The target is an HTH rpiR-type domain-containing protein from Tetragenococcus.

Target sequence: MRLEERINQVDSFSNTEYVLLEYLISSKSKVINMQAAELAKHTFTSPASVTRLSQKLGFSGFNEFKFVFKTRSE

Starting nanobody, numbered sequentially along the chain: DVQLVESGGGLVQPGGSLRLSCAYSGSVSGINEVDWYRQAPGKERELVAGIYYAVLKGADSTNYADSVKGRFTISRDSAKNTVYLQMNSLKPEDTAVYYCNAFDDSYRGGKNYWGQGTQVTVSS

This is the structural model for those sequences.
């Protein structure tokens, strides 16, 4: 399932989730080398918010999101 | 390669304002994000503000540390390849060397470039 399709299947995103999602989509090369804590610092959010967004998109966590996202980006 | 030149630092009284500039040049077509960091004596370098092109928004988006939100404004002039940090209501706690960082997205995994820094001193 493509990322766009996963996004469209979610009913709504919080403001924090939108901030994270926009950064993830817009900064792909930077994000694939980040841990959840680093992403949280860079967006001024929390590691819990990163994990929650990843799970809302249908992944077990941020590491699974990155793995799938990296393989599709290449 | 990308070169970054910071300018606009100086000595200012509490409550004053400064505008920092970060001009980036060279092979700049891959620069998608520019960030300001600062490092005070005896402290670790910290992210202050960032600006990046937001694909869903179709425009630049900005992020700020809580300590500067409402006082600092980051902006970008794409025609001049320059990012600005407008710093208002300056406090002694803002005293630091301010560094510009540019992220080049045209490389696998990306590439960070750093400027040399500009000193900001807020003192009565």
């Amino acid at each position: 399932m493509r990322l766009e399709e996963r996004i469209n299947q979610v009913d709504s995103f919080s403001n924090t989730e939108y901030v994270l999602l926009e950064y993830l989509i817009s900064s792909k090369s930077k994000v694939i080398n980040m841990q959840a804590a680093e992403l949280a610092k860079h967006t001024f959010t929390s590691p819990a918010s990163v994990t929650r967004l990843s799970q809302k998109l249908g992944f077990s966590g941020f590491n699974e999101f990155k793995f799938v996202f990296k393989t599709r980006s290449e | 390669d990308v070169q970054l030149v910071e300018s606009g630092g100086g000595l200012v009284q509490p409550g004053g304002s400064l505008r920092l500039s970060c001009a980036y040049s060279g092979s700049v077509s891959g620069i998608n994000e520019v960030d300001w960091y600062r490092q005070a004596p005896g402290k670790e370098r910290e992210l202050v503000a960032g600006i990046y092109y937001a694909v869903l928004k179709g425009a630049d988006s900005t992020n700020y540390a809580d300590s500067v939100k409402g006082r600092f404004t980051i902006s970008r002039d794409s025609a001049k390849n320059t990012v600005y940090l407008q710093m208002n209501s300056l406090k002694p706690e803002d005293t630091a060397v301010y560094y510009c960082n540019a992220f080049d997205d045209s490389y696998r995994g990306g590439k960070n470039y750093w400027g040399q820094g500009t000193q900001v001193t807020v003192s009565s």

All structures and binding outcomes here are computational estimates, and none has been measured.

Round 1 tests Tyr107Trp/Asn112Asp in CDR3. By the model's reckoning, this variant binds about as well as the starting design, which remains the incumbent. Tyr107 only grazes target Ser29, and the larger tryptophan finds no lasting partner. Asp112 brushes target Lys30 as the asparagine does, so its new charge yields no salt bridge.

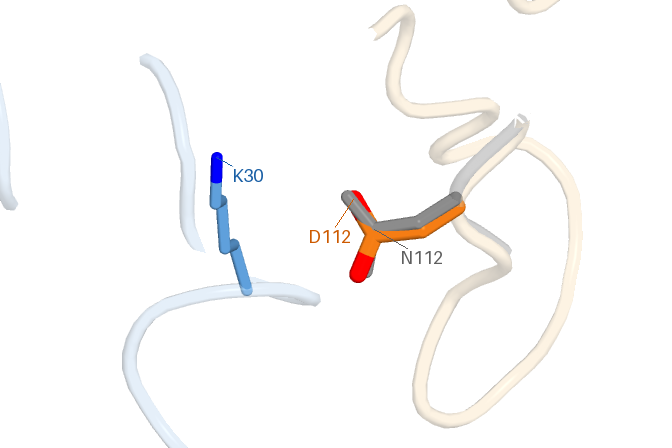
Asn112Asp beside target Lys30, with the old side chain in gray, the new one in orange and the target in blue. Here and below, any dashes link polar atoms that lie close in one sampled model; the discussion ignores those that don't recur across predictions.

When Ala54Thr/Val55Asn is introduced into CDR2 in round 2, predicted binding declines sharply. In the incumbent, Ala54 rests on target Glu22, while Val55 lies against target Ile25 and Ser26 and hydrogen-bonds through its backbone to Glu22 and Ser26. The variant cannot be placed reliably. Threonine's branch may crowd the loop, or a polar amide may suit Ile25 poorly, but the two effects cannot be separated. Both mutations are dropped.

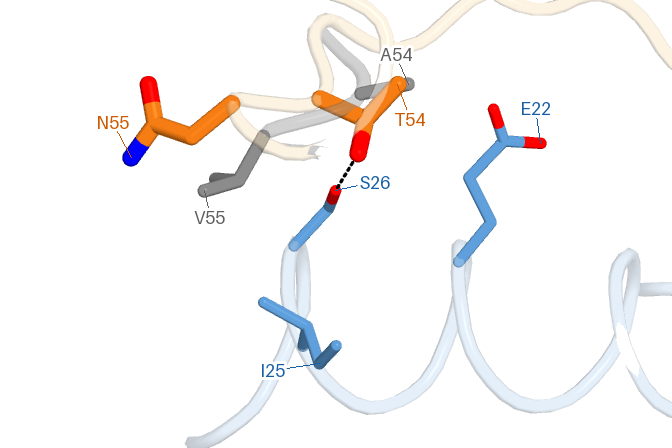
Ala54Thr/Val55Asn with target Glu22, Ile25 and Ser26.

After Glu33Ile in round 3, the binder is expected to hold the target more loosely than the incumbent does. Glu33, in CDR1, lies against target Tyr23, hydrogen-bonds to it and forms a salt bridge with target Lys30. Isoleucine can supply neither polar interaction, which probably explains the loss, although the variant's position on the target is uncertain. Glu33 stays.

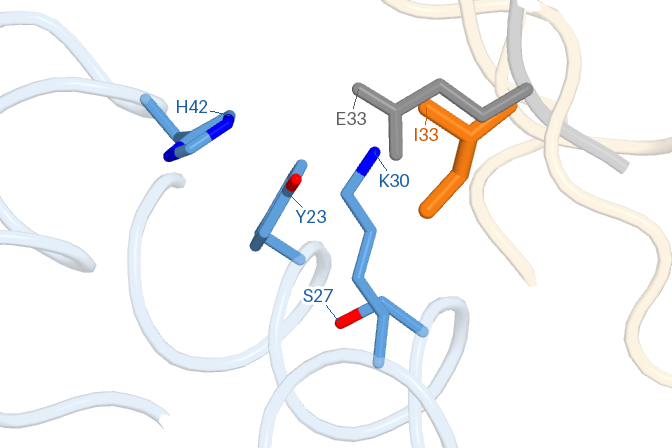
Glu33Ile among target Tyr23, Ser27, Lys30 and His42.

Round 4 puts Gly109Ala into CDR3, and computed affinity holds. Glycine's backbone hydrogen bond to target Asn33 gives way to light contact with target Ser29 and Asn33, and binder Arg108 loses its salt bridge to target Glu74. Neither interaction seems to contribute much, and the incumbent stands.

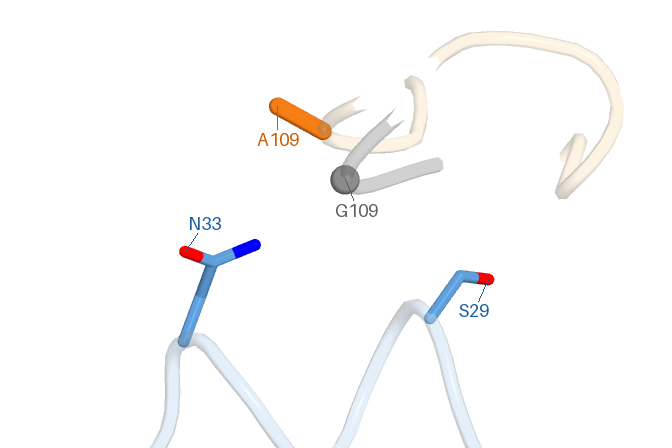
Gly109Ala near target Ser29 and Asn33.

The Arg108Ser variant of round 5 is modelled to be about as good a binder as the incumbent. The short serine gives up the salt bridge to target Glu74 and makes no consistent contact in its place. This again suggests that the CDR3 charge pair is dispensable, but with no gain, serine is not adopted.

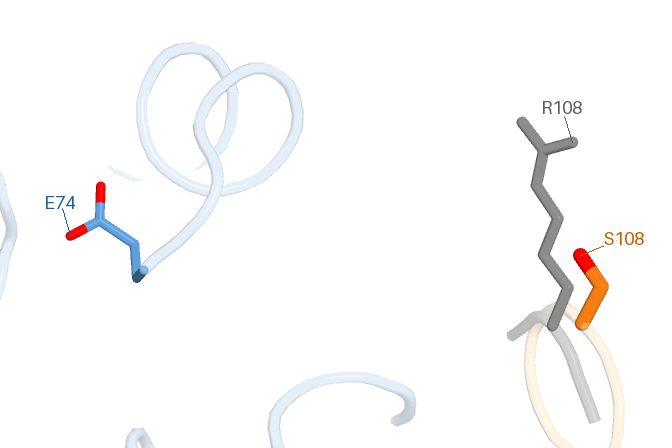
Arg108Ser and target Glu74.

With Val55Leu/Arg108Tyr introduced in round 6, predicted binding holds steady. Leu55 keeps valine's backbone hydrogen bonds to target Glu22 and Ser26 and its packing against target Ile25 and Ser26, so there appears to be room for a slightly larger aliphatic group. Tyr108 exchanges the salt bridge to target Glu74 for contact with target Ile32. Neither mutation is kept.

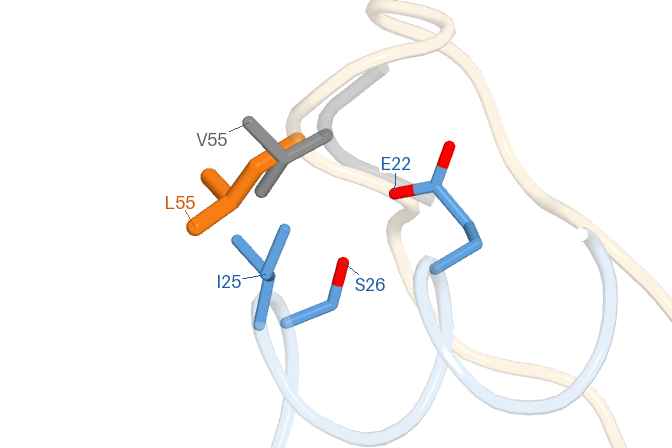
Val55Leu with target Glu22, Ile25 and Ser26.

After Lys57Gln in round 7, the modelled grip is about as tight as the incumbent's. This CDR2 residue hydrogen-bonds to target Glu22 through its backbone, which glutamine does equally well. The salt bridge between binder Arg108 and target Glu74 disappears, again at no evident cost. Lys57 remains.

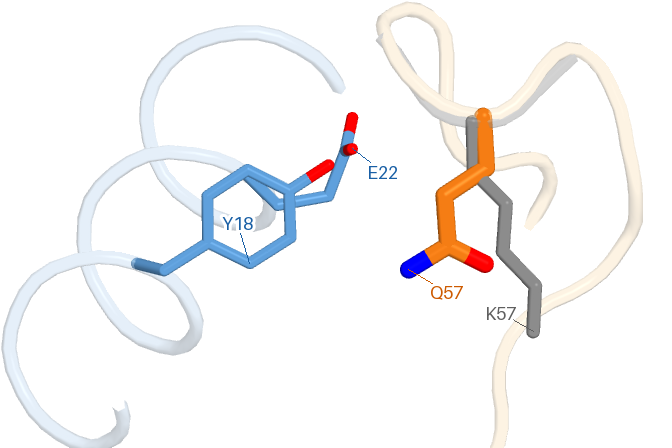
Lys57Gln near target Tyr18 and Glu22.

Round 8 puts Asp105Glu/Asn112Gln into CDR3, and predicted affinity rises. Asp105 hydrogen-bonds only to target Ser29. Glu105 packs against target Ser27 and Ser29, bonds to Ser29 through both side chain and backbone, and hydrogen-bonds to the target backbone at Lys28, Ser29 and Lys30. The extra methylene plausibly brings its carboxylate within reach of those backbone amides. Gln112 loses asparagine's faint contact with target Lys30, while binder Val55 and Phe103 stop packing against target Ile25 and Ser29, respectively. The contacts point toward Glu105, but neither mutation is tested alone. The pair enters the incumbent.

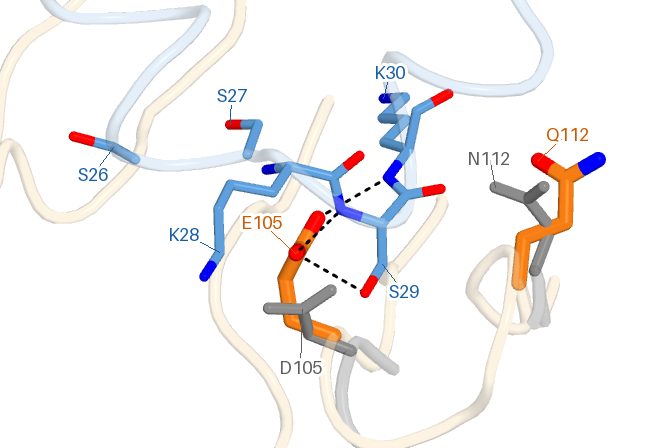
Asp105Glu/Asn112Gln along the target stretch from Ser26 to Lys30.

In round 9, the model rates Asp35Ile/Leu56Ile a weaker binder than the incumbent. Asp35, in CDR1, forms a salt bridge with target Lys30 and a hydrogen bond with target His42, whereas isoleucine merely skims both. Binder Glu33 also loses its bond to His42, though Phe103 regains contact with target Ser29. In CDR2, Ile56 reproduces leucine's contacts with target Glu22 and Ile25. Losing the acid is therefore the likelier cause, though unproven. The pair is discarded.

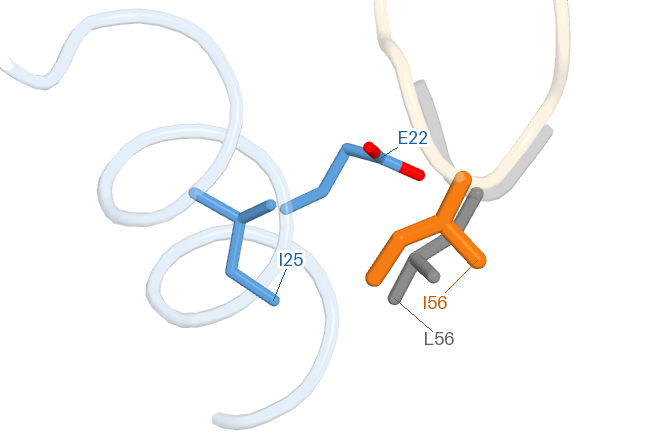
Leu56Ile beside target Glu22 and Ile25.

When Phe103Asp/Gly109Ser is introduced into CDR3 in round 10, computed binding declines. Asp103 lies against target Lys30 as the ring does, and Ser109 makes a backbone hydrogen bond to target Asn33, which glycine only brushes in this incumbent. However, binder Asp35 loses its hydrogen bond to target His42, and the Glu105 side chain loses those to the target's Lys28 backbone and Ser29 side chain. These indirect losses may outweigh the gain, and either mutation could cause them. The incumbent is unchanged.

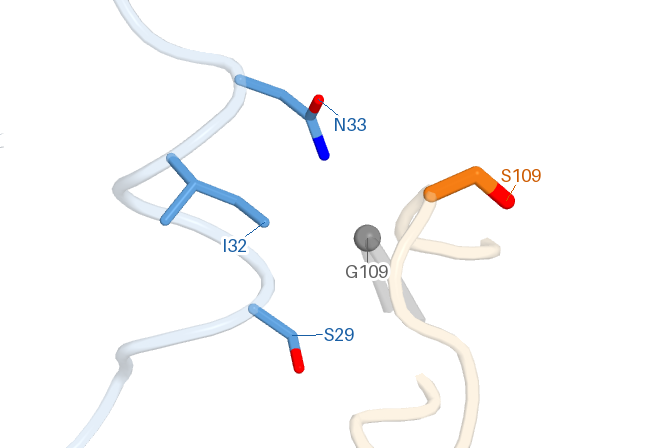
Gly109Ser with target Ser29, Ile32 and Asn33.

After Ala54Ser in round 11, the binder is predicted to hold the target more tightly. Serine retains alanine's packing against target Glu22 and adds a hydrogen bond to it. Binder Tyr52 and framework Ser61 now also bond to Glu22, while the backbones of Leu56 and Lys57 release it. Binder Val55 regains contact with target Ile25, and Glu105 loses its bond to the target Lys28 backbone. The Glu22 carboxylate seems better served by this cluster of hydroxyl donors. Ser54 is carried forward.

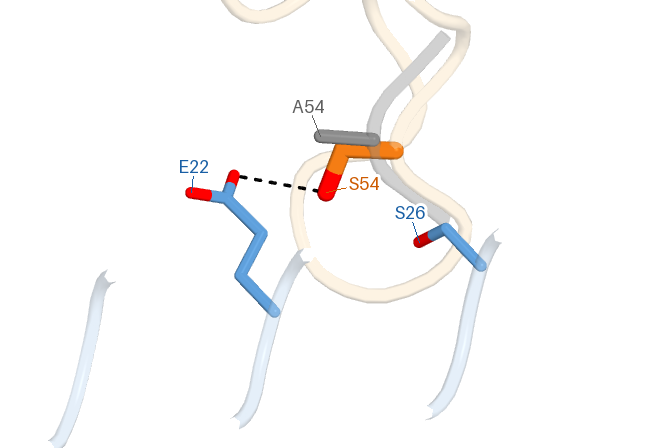
Ala54Ser beside target Glu22 and Ser26.

Round 12 puts Phe103Asp in by itself, and modelled affinity rises. Both side chains rest against target Lys30, and aspartate forms no salt bridge with it. Nearby, binder Gly109 trades its hydrogen bond to target Asn33 for a backbone-to-backbone bond with target Ser29, while Glu105 loses its bond to the Ser29 side chain. A compact polar residue may let CDR3 settle differently. The contrast with round 10 could reflect either the absence of Ser109 or the presence of Ser54. Asp103 joins the incumbent.

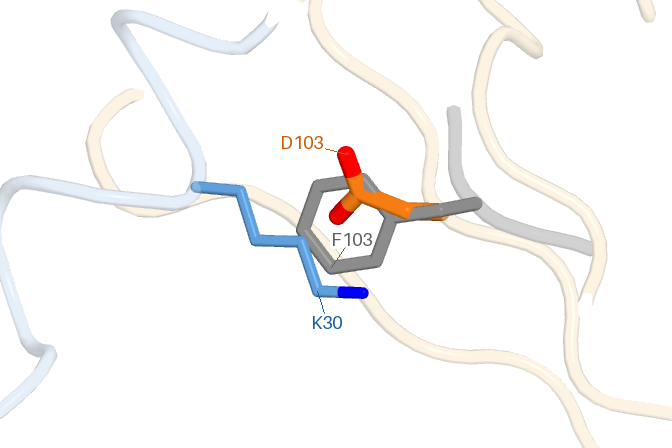
Phe103Asp next to target Lys30.

Round 13 tests the reversion Ser54Ala, which by the model's reckoning is a weaker binder than the incumbent. Alanine still touches target Glu22, but the hydrogen bonds to it from binder Tyr52, Ser54 and Ser61 vanish, and backbone bonds from Val55, Leu56 and Lys57 return. This mirrors round 11 and supports a preference for the hydroxyl arrangement. Ser54 stays.

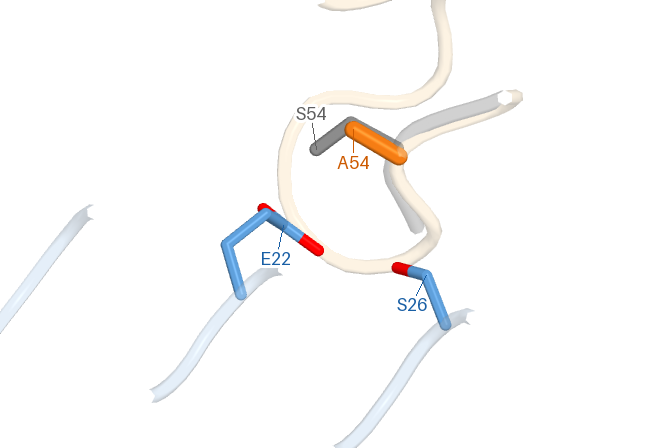
Ser54Ala with target Glu22 and Ser26.

When Asp103Gln is introduced in round 14, predicted binding falls steeply. Glutamine still lies against target Lys30, but binder Asp35 loses its salt bridge to that lysine. New packing of framework Leu47 against target Lys41 and a backbone hydrogen bond from Gly109 to target Asn33 do not compensate. Bulk alone is an unlikely cause, since the bridge coexists with Phe103; the longer reach of a polar group may instead disturb the lysine. The mutation is rejected.

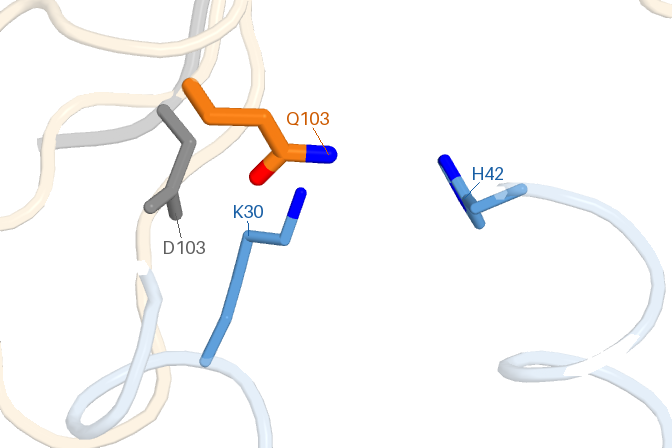
Asp103Gln near target Lys30 and His42.

After Lys111Tyr in round 15, the binder is expected to hold on about as tightly as before. Neither side chain at this CDR3 position makes sustained contact with the target, so exchanging a charge for a ring has little to act on. The incumbent keeps Lys111.

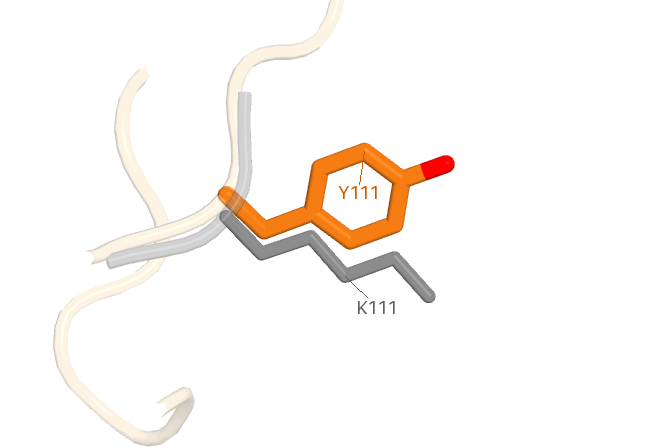
Lys111Tyr, with no target residue close enough to draw.

Round 16 puts Arg108Lys into the binder, and computed affinity is essentially unchanged. Arg108 now hydrogen-bonds to the backbone of target Lys70. Lysine preserves the charge but only grazes target Ser29, Ile32, Lys70, Ser73 and Glu74, while binder Leu47 gains contact with target Lys41. Position 108 again looks permissive, and arginine is retained.

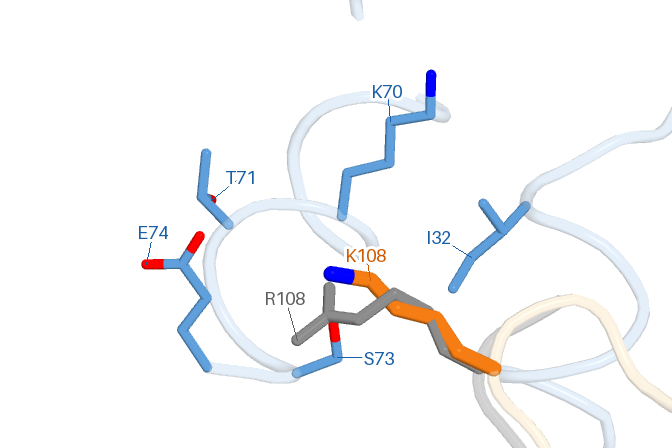
Arg108Lys among target Ile32, Lys70, Thr71, Ser73 and Glu74.

The Tyr52Thr variant of round 17 is modelled as a far weaker binder than the incumbent. Tyr52, in CDR2, spreads across target Glu22, Tyr23 and Ser26, hydrogen-bonding to Glu22 and the Tyr23 backbone. With threonine, no dependable bound arrangement emerges. It retains a hydroxyl, but presumably lacks the reach and broad face needed to cover this helix. Tyr52 stays.

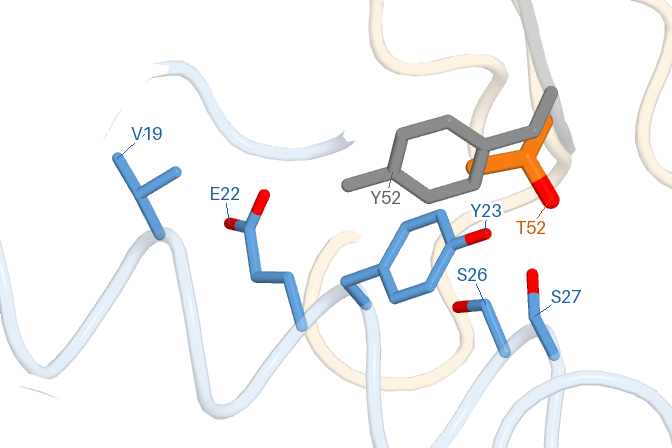
Tyr52Thr with target Val19, Glu22, Tyr23, Ser26 and Ser27.

With Asp103Asn introduced in round 18, predicted binding holds steady. Asparagine sits against target Lys30 as aspartate does, with nearly the same shape and no charge. Given the poorer results for phenylalanine and glutamine, a short polar side chain appears to matter more here than a negative charge. The incumbent keeps Asp103.

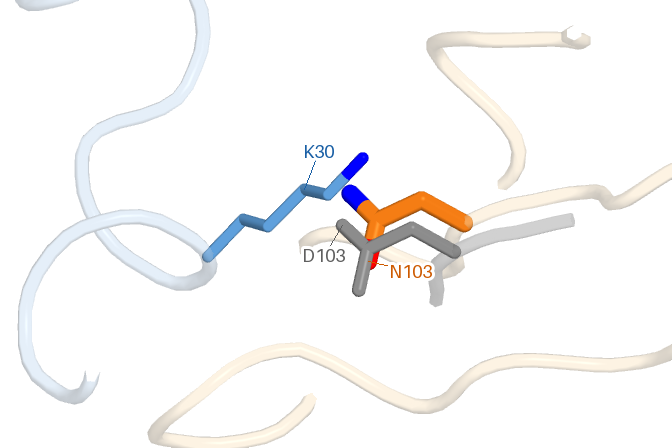
Asp103Asn beside target Lys30.

The best design overall is the incumbent from round 12, carrying Ala54Ser/Phe103Asp/Asp105Glu/Asn112Gln. It is predicted to bind far better than the starting nanobody, with moderate confidence in the modelled interface.

Final sequence: DVQLVESGGGLVQPGGSLRLSCAYSGSVSGINEVDWYRQAPGKERELVAGIYYSVLKGADSTNYADSVKGRFTISRDSAKNTVYLQMNSLKPEDTAVYYCNADDESYRGGKQYWGQGTQVTVSS

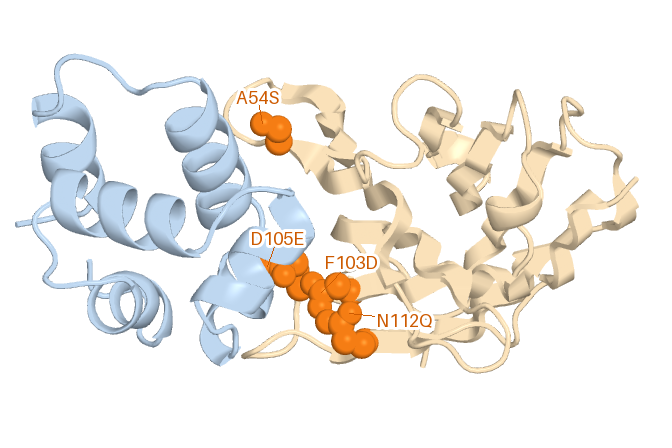
The whole final complex, with the target in pale blue, the binder in pale orange and the side chains that differ from the start as orange spheres.

The predictions favor a binder that engages both target Glu22 and target Lys30. Along the Glu22 helix, they favor tyrosine at binder position 52 and serine at 54, whose hydroxyls join Ser61 around the carboxylate, with aliphatic residues at 55 and 56 covering target Ile25. Around Lys30, they favor acids at binder positions 33 and 35 and a short aspartate or asparagine at 103. Glutamate at 105, tested only together with Gln112, reaches the target backbone from Lys28 to Lys30. Framework Leu47, Asn63 and Ala65 cover target Phe44, though their preferences are untested.

Binder positions 57, 107, 108 and 111 accept the substitutions tried without predicted benefit. The changes to avoid are shrinking Tyr52 to threonine, removing the Ser54 hydroxyl, combining Thr54 with Asn55, placing glutamine at 103, and replacing Glu33, or probably Asp35, with a hydrophobic residue such as isoleucine.